Side-chain substitutions in a minibinder against a SlyX homolog

The target is the protein SlyX homolog from Undibacterium.

Target sequence: MTTEERLIDLEIRLTRQDDLVDTLNTQVYRQQKKIDELEALCAAMAARLREVAVAASQRTAVVDERPPHY

Starting minibinder: PPPPDSPEGRIENRNRREEERNRTIISIAIGITPTLDLMVTIMKKILAALDDLLDGKISEAEAARIIGGLLRELAAAIRKLQRLQRALAAQ

Backbone model:
């Protein structure tokens, strides 16, 4: 293989590696955004569960019909 | 084709393995995003079921059935994500 042929081959391989890195960077960015969204959904779920727990406590208090403690 | 043990044969085998590895990396990485999308969708459905429960649209028994099924689906999606991430790390 001549030096020119080697340089052309190396340029092709470098171009393929650049494309690979670009593709992977795009995927990492998308995945991080989805992970951030999942974290926000976990926080929203925790908030909803606290609301469910409050509603359940209020329902239990009504059924029990005991006067509030002061 | 160069003999496998020649200098030219070793370069060709290395280049072939590198190309196969790159294709595998891309395939695994592309597959991770739909798994995350599914997990987002499942969690939004769980939130909707909790909202329906709070609004009185479904019973506690109905909410438990719906959310229980969604949690099983989420667990399966998490296992798939873990397999994909381990496969990527092994490359």
């Amino acid at each position: 293989m001549t030096t020119e042929e080697r340089l052309i081959d190396l340029e092709i391989r470098l171009t393929r590696q650049d494309d690979l890195v670009d593709t992977l960077n795009t995927q990492v960015y998308r995945q991080q955004k989805k992970i951030d969204e999942l974290e926000a959904l976990c926080a929203a779920m925790a908030a909803r569960l606290r609301e469910v727990a409050v509603a359940a406590s209020q329902r239990t208090a009504v059924v029990d019909e005991r006067p509030p403690h002061y | 084709p160069p003999p496998p043990d020649s200098p030219e044969g070793r370069i060709e085998n290395r280049n072939r393995r590198e190309e196969e590895r790159n294709r595998t990396i891309i395939s695994i990485a592309i597959g991770i995003t739909p798994t995350l999308d599914l997990m987002v969708t499942i969690m939004k459905k769980i939130l909707a079921a909790l909202d329906d429960l709070l609004d009185g649209k479904i019973s506690e028994a109905e909410a438990a059935r719906i959310i229980g099924g969604l949690l099983r689906e989420l667990a399966a999606a998490i296992r798939k994500l873990q397999r994909l991430q381990r496969a990527l790390a092994a490359q």

All structures and effects on binding described here are computed from a model of the interface, and none is measured.

The first trial changes K to Q at position 45, in the binder's first helix, where the lysine has no lasting contact with the target. The predicted effect on binding is neutral. Glutamine is equally uninvolved, so the lost charge probably matters little. The starting design remains the parent, the best design so far, on which each trial is built.

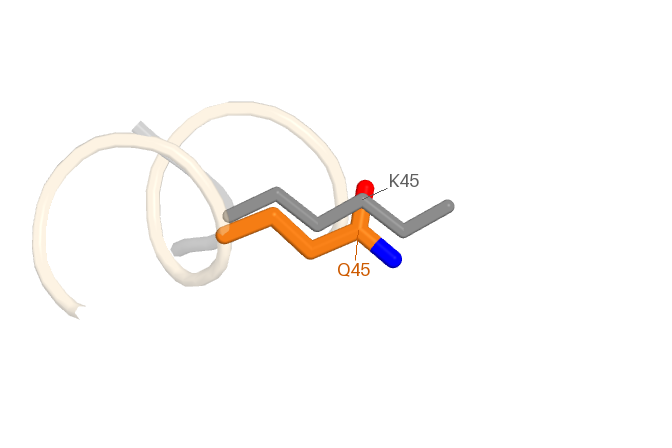
K to Q at position 45, with no target residue near enough to draw; in the close-ups the old side chain is gray, the new one orange and target residues blue. In every panel, a dashed line is a polar contact in that particular model; the text counts only contacts that most of the models share.

Trial 2 changes K to E at position 44, where the lysine forms a salt bridge with target E37 and lies against L41. Relative to the parent, the substitution seems to leave modelled complex formation unaffected. Glutamate keeps the L41 contact but loses the bridge, while binder V40 and L47 lose touch with target E37 and R48, respectively. The bridge appears dispensable, and the parent stands.

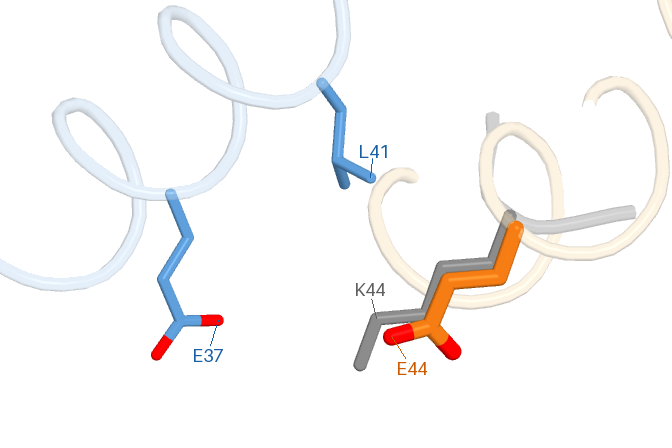
K to E at position 44, with target E37 and L41.

Trial 3 changes I to D at position 30, which only grazes target Q27. The variant is predicted to keep the parent's affinity. Aspartate hydrogen-bonds to Q27, but the bonds from binder T33 to Q27 and from the A29 backbone to target Q31 disappear. Gain and loss may cancel, and the substitution is not kept.

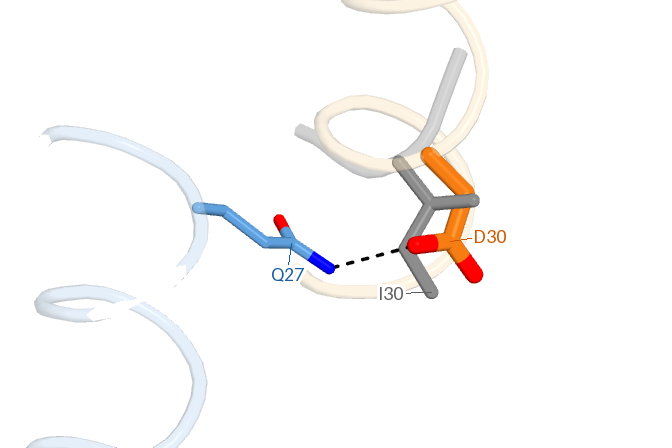
I to D at position 30, with target Q27.

Trial 4 changes E to W at position 60, in the binder's second helix, where glutamate pairs with target R59. The prediction is no change in binding. Tryptophan rests against target V52 instead, so either the contacts are interchangeable or neither contributes much. The parent keeps E60.

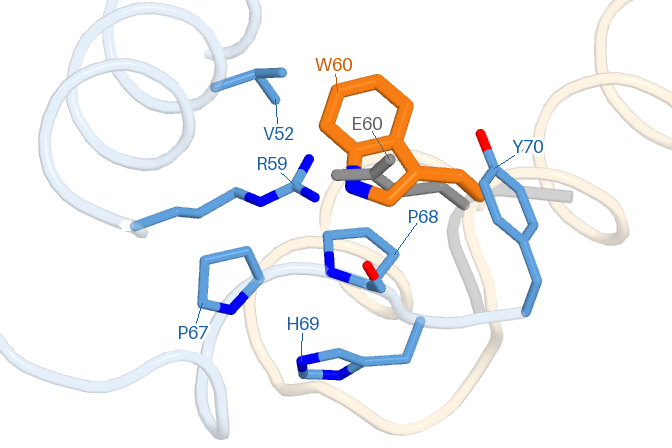
E to W at position 60, with target V52, R59 and P67 through Y70.

Trial 5 returns to the first helix with L to K at position 36, where leucine packs against target Q31 and K34. The computed effect on binding is strongly detrimental. The lysine retains K34 but loses Q31, and a new contact between binder V40 and K34 does not compensate. The likely cost is a positive charge beside the target's own lysine, where leucine could cover the nonpolar stems of polar side chains. L36 stays.

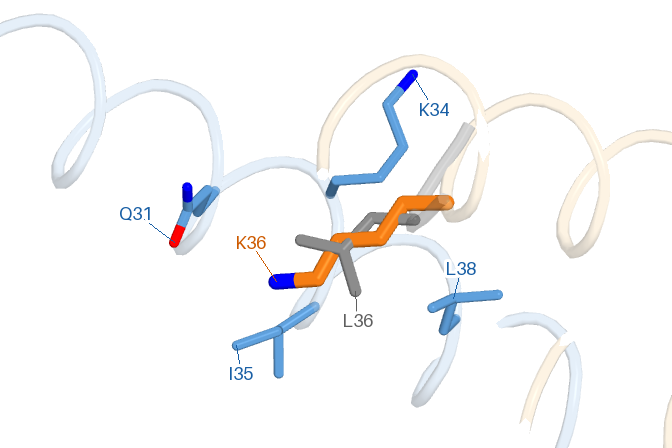
L to K at position 36, with target Q31, K34, I35 and L38.

Trial 6 changes T to N at position 33, where threonine hydrogen-bonds to target Q27. In the model, the substitution seems to favor complex formation. Asparagine keeps that bond and adds one to target Q31. Its amide reaches farther than the threonine hydroxyl and can both donate and accept, which plausibly suits a site between glutamines. This variant becomes the parent.

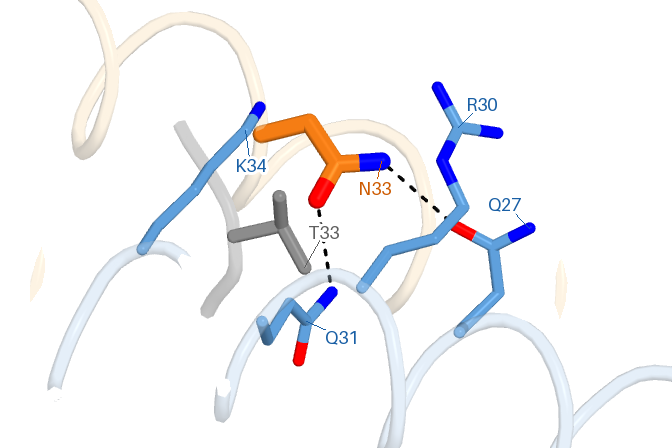
T to N at position 33, with target Q27, R30, Q31 and K34.

Trial 7 changes E to D at position 60, the partner of target R59. The variant is expected to match the parent's affinity. The shorter aspartate makes no persistent target contact, which suggests, together with the tryptophan result, that this salt bridge contributes little. The parent is unchanged.

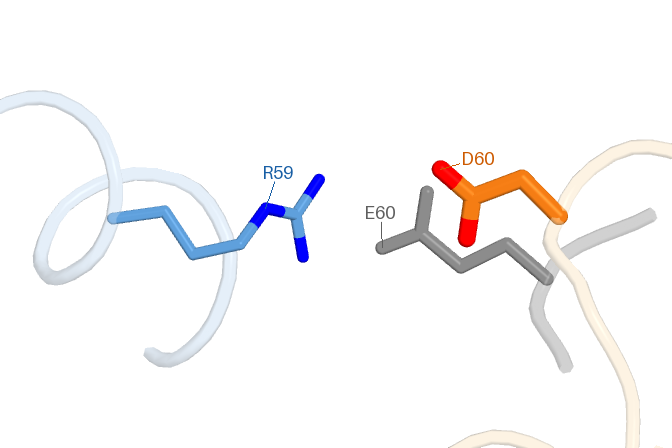
E to D at position 60, with target R59.

Trial 8 changes I to V at position 26, which lies against target L20 and T23. The model indicates no change in binding. Valine, shorter by a carbon, still meets T23 but no longer reaches L20. This patch apparently tolerates looser packing, and the parent retains I26.

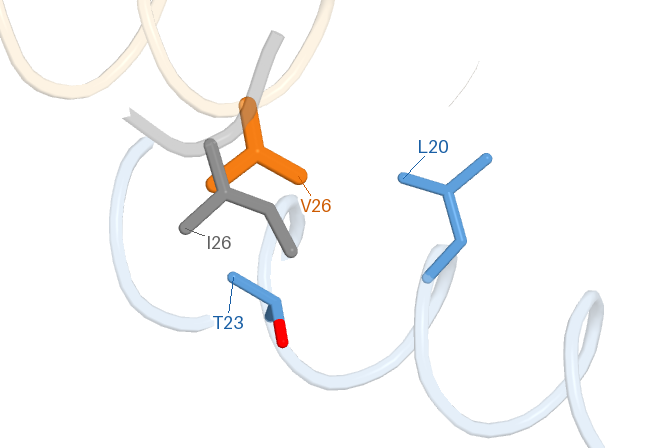
I to V at position 26, with target L20 and T23.

Trial 9 changes E to Y at position 8, near the start of the first helix, where glutamate just brushes target M1. The predicted effect on binding is neutral. Tyrosine packs against M1 and hydrogen-bonds to target E5, but contacts at a possibly mobile chain end may be worth little. The substitution is set aside.

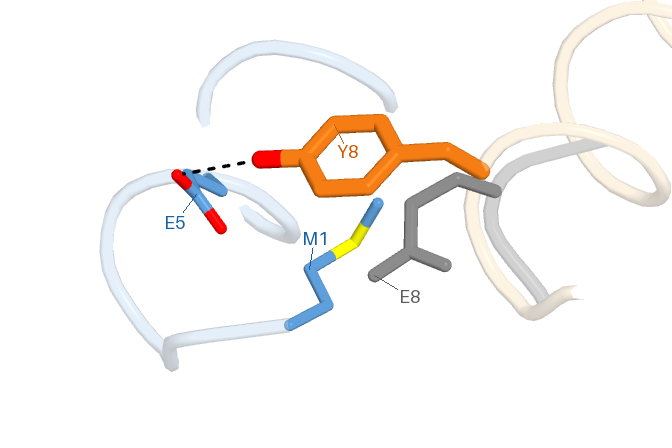
E to Y at position 8, with target M1 and E5.

Trial 10 changes M to Y at position 39, which sits against target L38. Compared with the parent, the substitution seems to disfavor the modelled complex. Tyrosine also touches L38, so the contacts do not explain the result. A rigid ring may fit less well than flexible methionine, which stays.

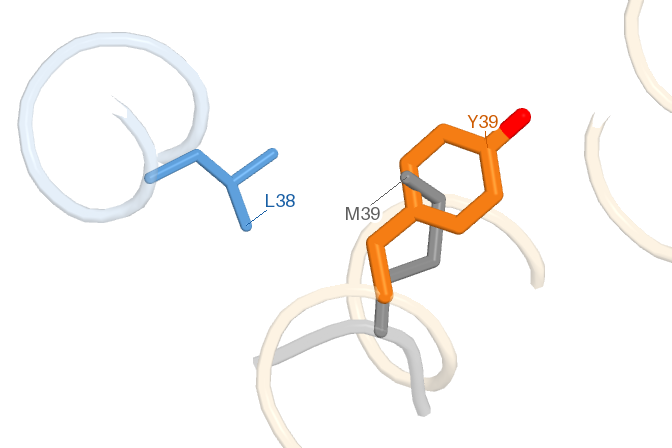
M to Y at position 39, with target L38.

Trial 11 changes D to L at position 51, where aspartate both packs against target R48 and forms a salt bridge with it. The variant is predicted to lose affinity. Leucine preserves the packing but cannot pair with the arginine's charge, which is the probable cost. D51 is retained.

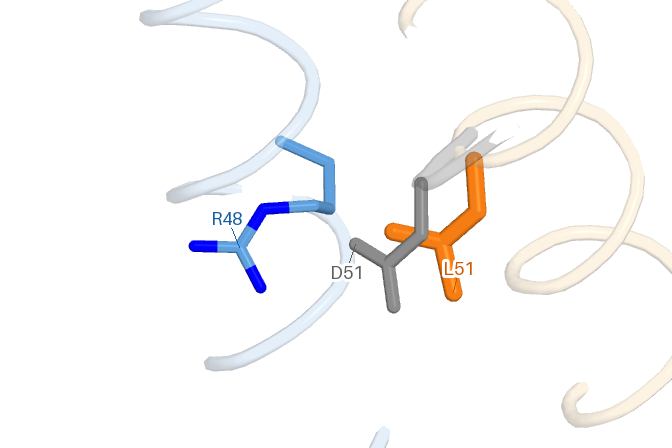
D to L at position 51, with target R48.

Trial 12 changes L to D at position 50, where leucine lies against target R48 and L49. The prediction is a much worse binder. Aspartate gains a salt bridge to R48 but gives up the leucine's packing, and binder D51, L53 and L54 lose their packing against target R48, V52 and E51, respectively. A charge in this nonpolar site seems to loosen the whole end of the helix from the target, and the parent keeps L50.

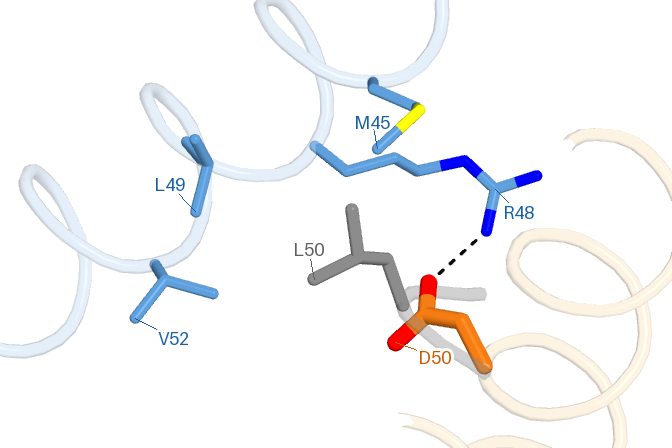
L to D at position 50, with target M45, R48, L49 and V52.

Trial 13 changes V to I at position 40, which is surrounded by target E37, L38 and L41. The computed effect on binding is favorable. Isoleucine keeps these neighbors and also reaches target K34, against which binder N33 and D37 now pack as well. The extra carbon probably fills spare room while preserving valine's branched shape. This variant, carrying N33 and I40, becomes the parent.

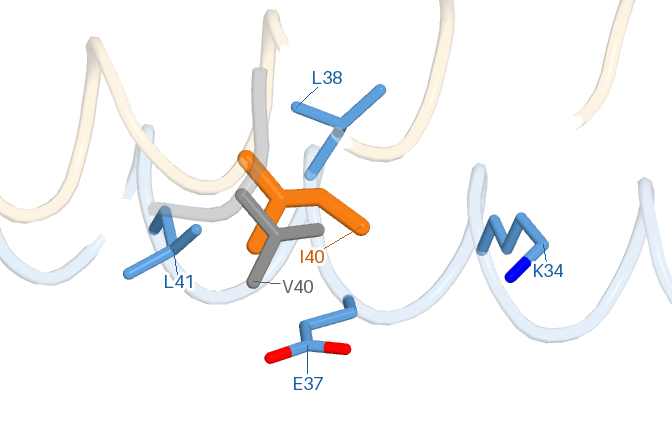
V to I at position 40, with target K34, E37, L38 and L41.

Trial 14 repeats D to L at position 51 on the new parent, where the aspartate still pairs with target R48. The substitution again seems to disfavor complex formation in the model. Leucine packs against R48 without a salt bridge, binder L54 joins it there, and binder I40 loses target L41. The same outcome on both parents supports a need for the charge, and D51 stays.

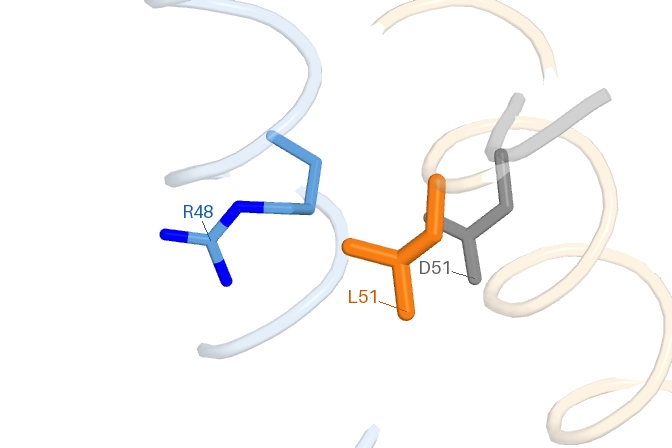
D to L at position 51 on the I40 parent, with target R48.

Trial 15 changes L to V at position 47, which touches target A44, M45 and R48. The variant is expected to hold the parent's affinity. Valine loses A44, while binder L50 picks up target M45 and binder L54 picks up R48. These neighboring leucines may make up for the smaller side chain. The parent is unchanged.

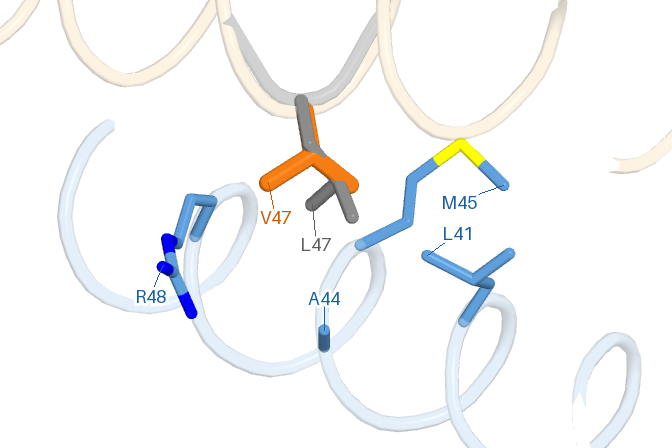
L to V at position 47, with target L41, A44, M45 and R48.

Trial 16 changes M to S at position 43, where methionine spans target L38, L41, C42 and M45. The prediction is no change in binding. Serine touches only L41, and binder I40 loses its own contact with that residue. The contacts do not explain why so much packing can be spared. The parent keeps M43.

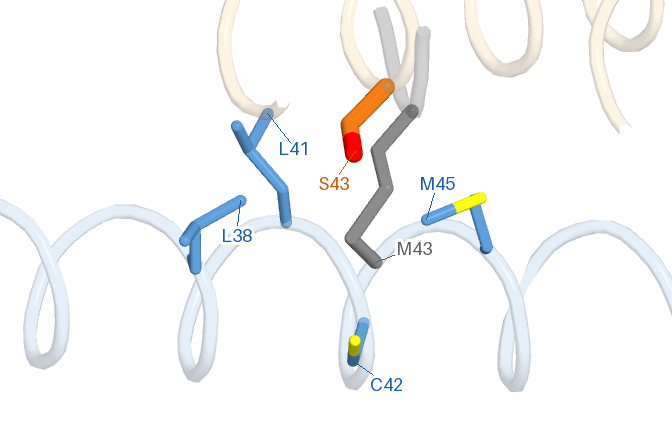
M to S at position 43, with target L38, L41, C42 and M45.

Trial 17 changes D to A at position 52, which has no sustained contact with the target. The modelled effect on binding is neutral. Alanine makes none either, so unlike the adjacent D51, this aspartate appears to play no part in recognition. It is left in place.

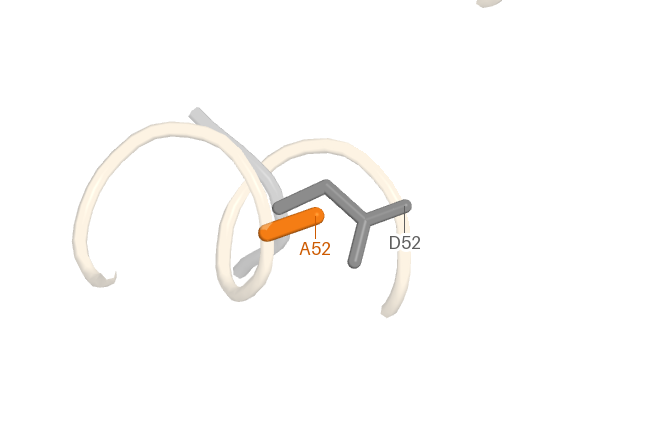
D to A at position 52, with no target residue near enough to draw.

The best design overall is the variant from trial 13, which combines T to N at position 33 with V to I at position 40. It is predicted to bind far better than the starting design, and its interface is modelled with confidence.

Final minibinder: PPPPDSPEGRIENRNRREEERNRTIISIAIGINPTLDLMITIMKKILAALDDLLDGKISEAEAARIIGGLLRELAAAIRKLQRLQRALAAQ

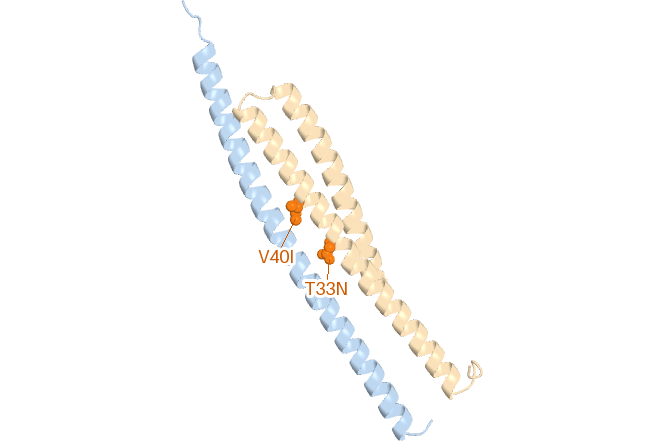
The final complex, with the target in pale blue, the binder in pale orange and the side chains that differ from the start as orange spheres.

For this target, the predictions favor a long binder helix whose most sensitive positions face the stretch from target Q27 to L49. At binder position 33 they prefer asparagine to threonine beside target Q27 and Q31, although only the Q27 hydrogen bond persists in the final model, alongside packing against K34. Around target K34, L38 and L41 they favor nonpolar binder residues: leucine at 36, methionine at 39 and isoleucine at 40. Near target R48 they favor leucine at binder position 50 and aspartate at 51, so that packing and charge pairing come from separate residues.

The changes to avoid, by these predictions, are lysine at binder position 36, aspartate at 50 and, less severely, tyrosine at 39 or leucine at 51. Smaller side chains at 26, 43 and 47 are individually tolerated, as are the substitutions tried at 8, 30, 44, 45, 52 and 60, but none offers a predicted gain.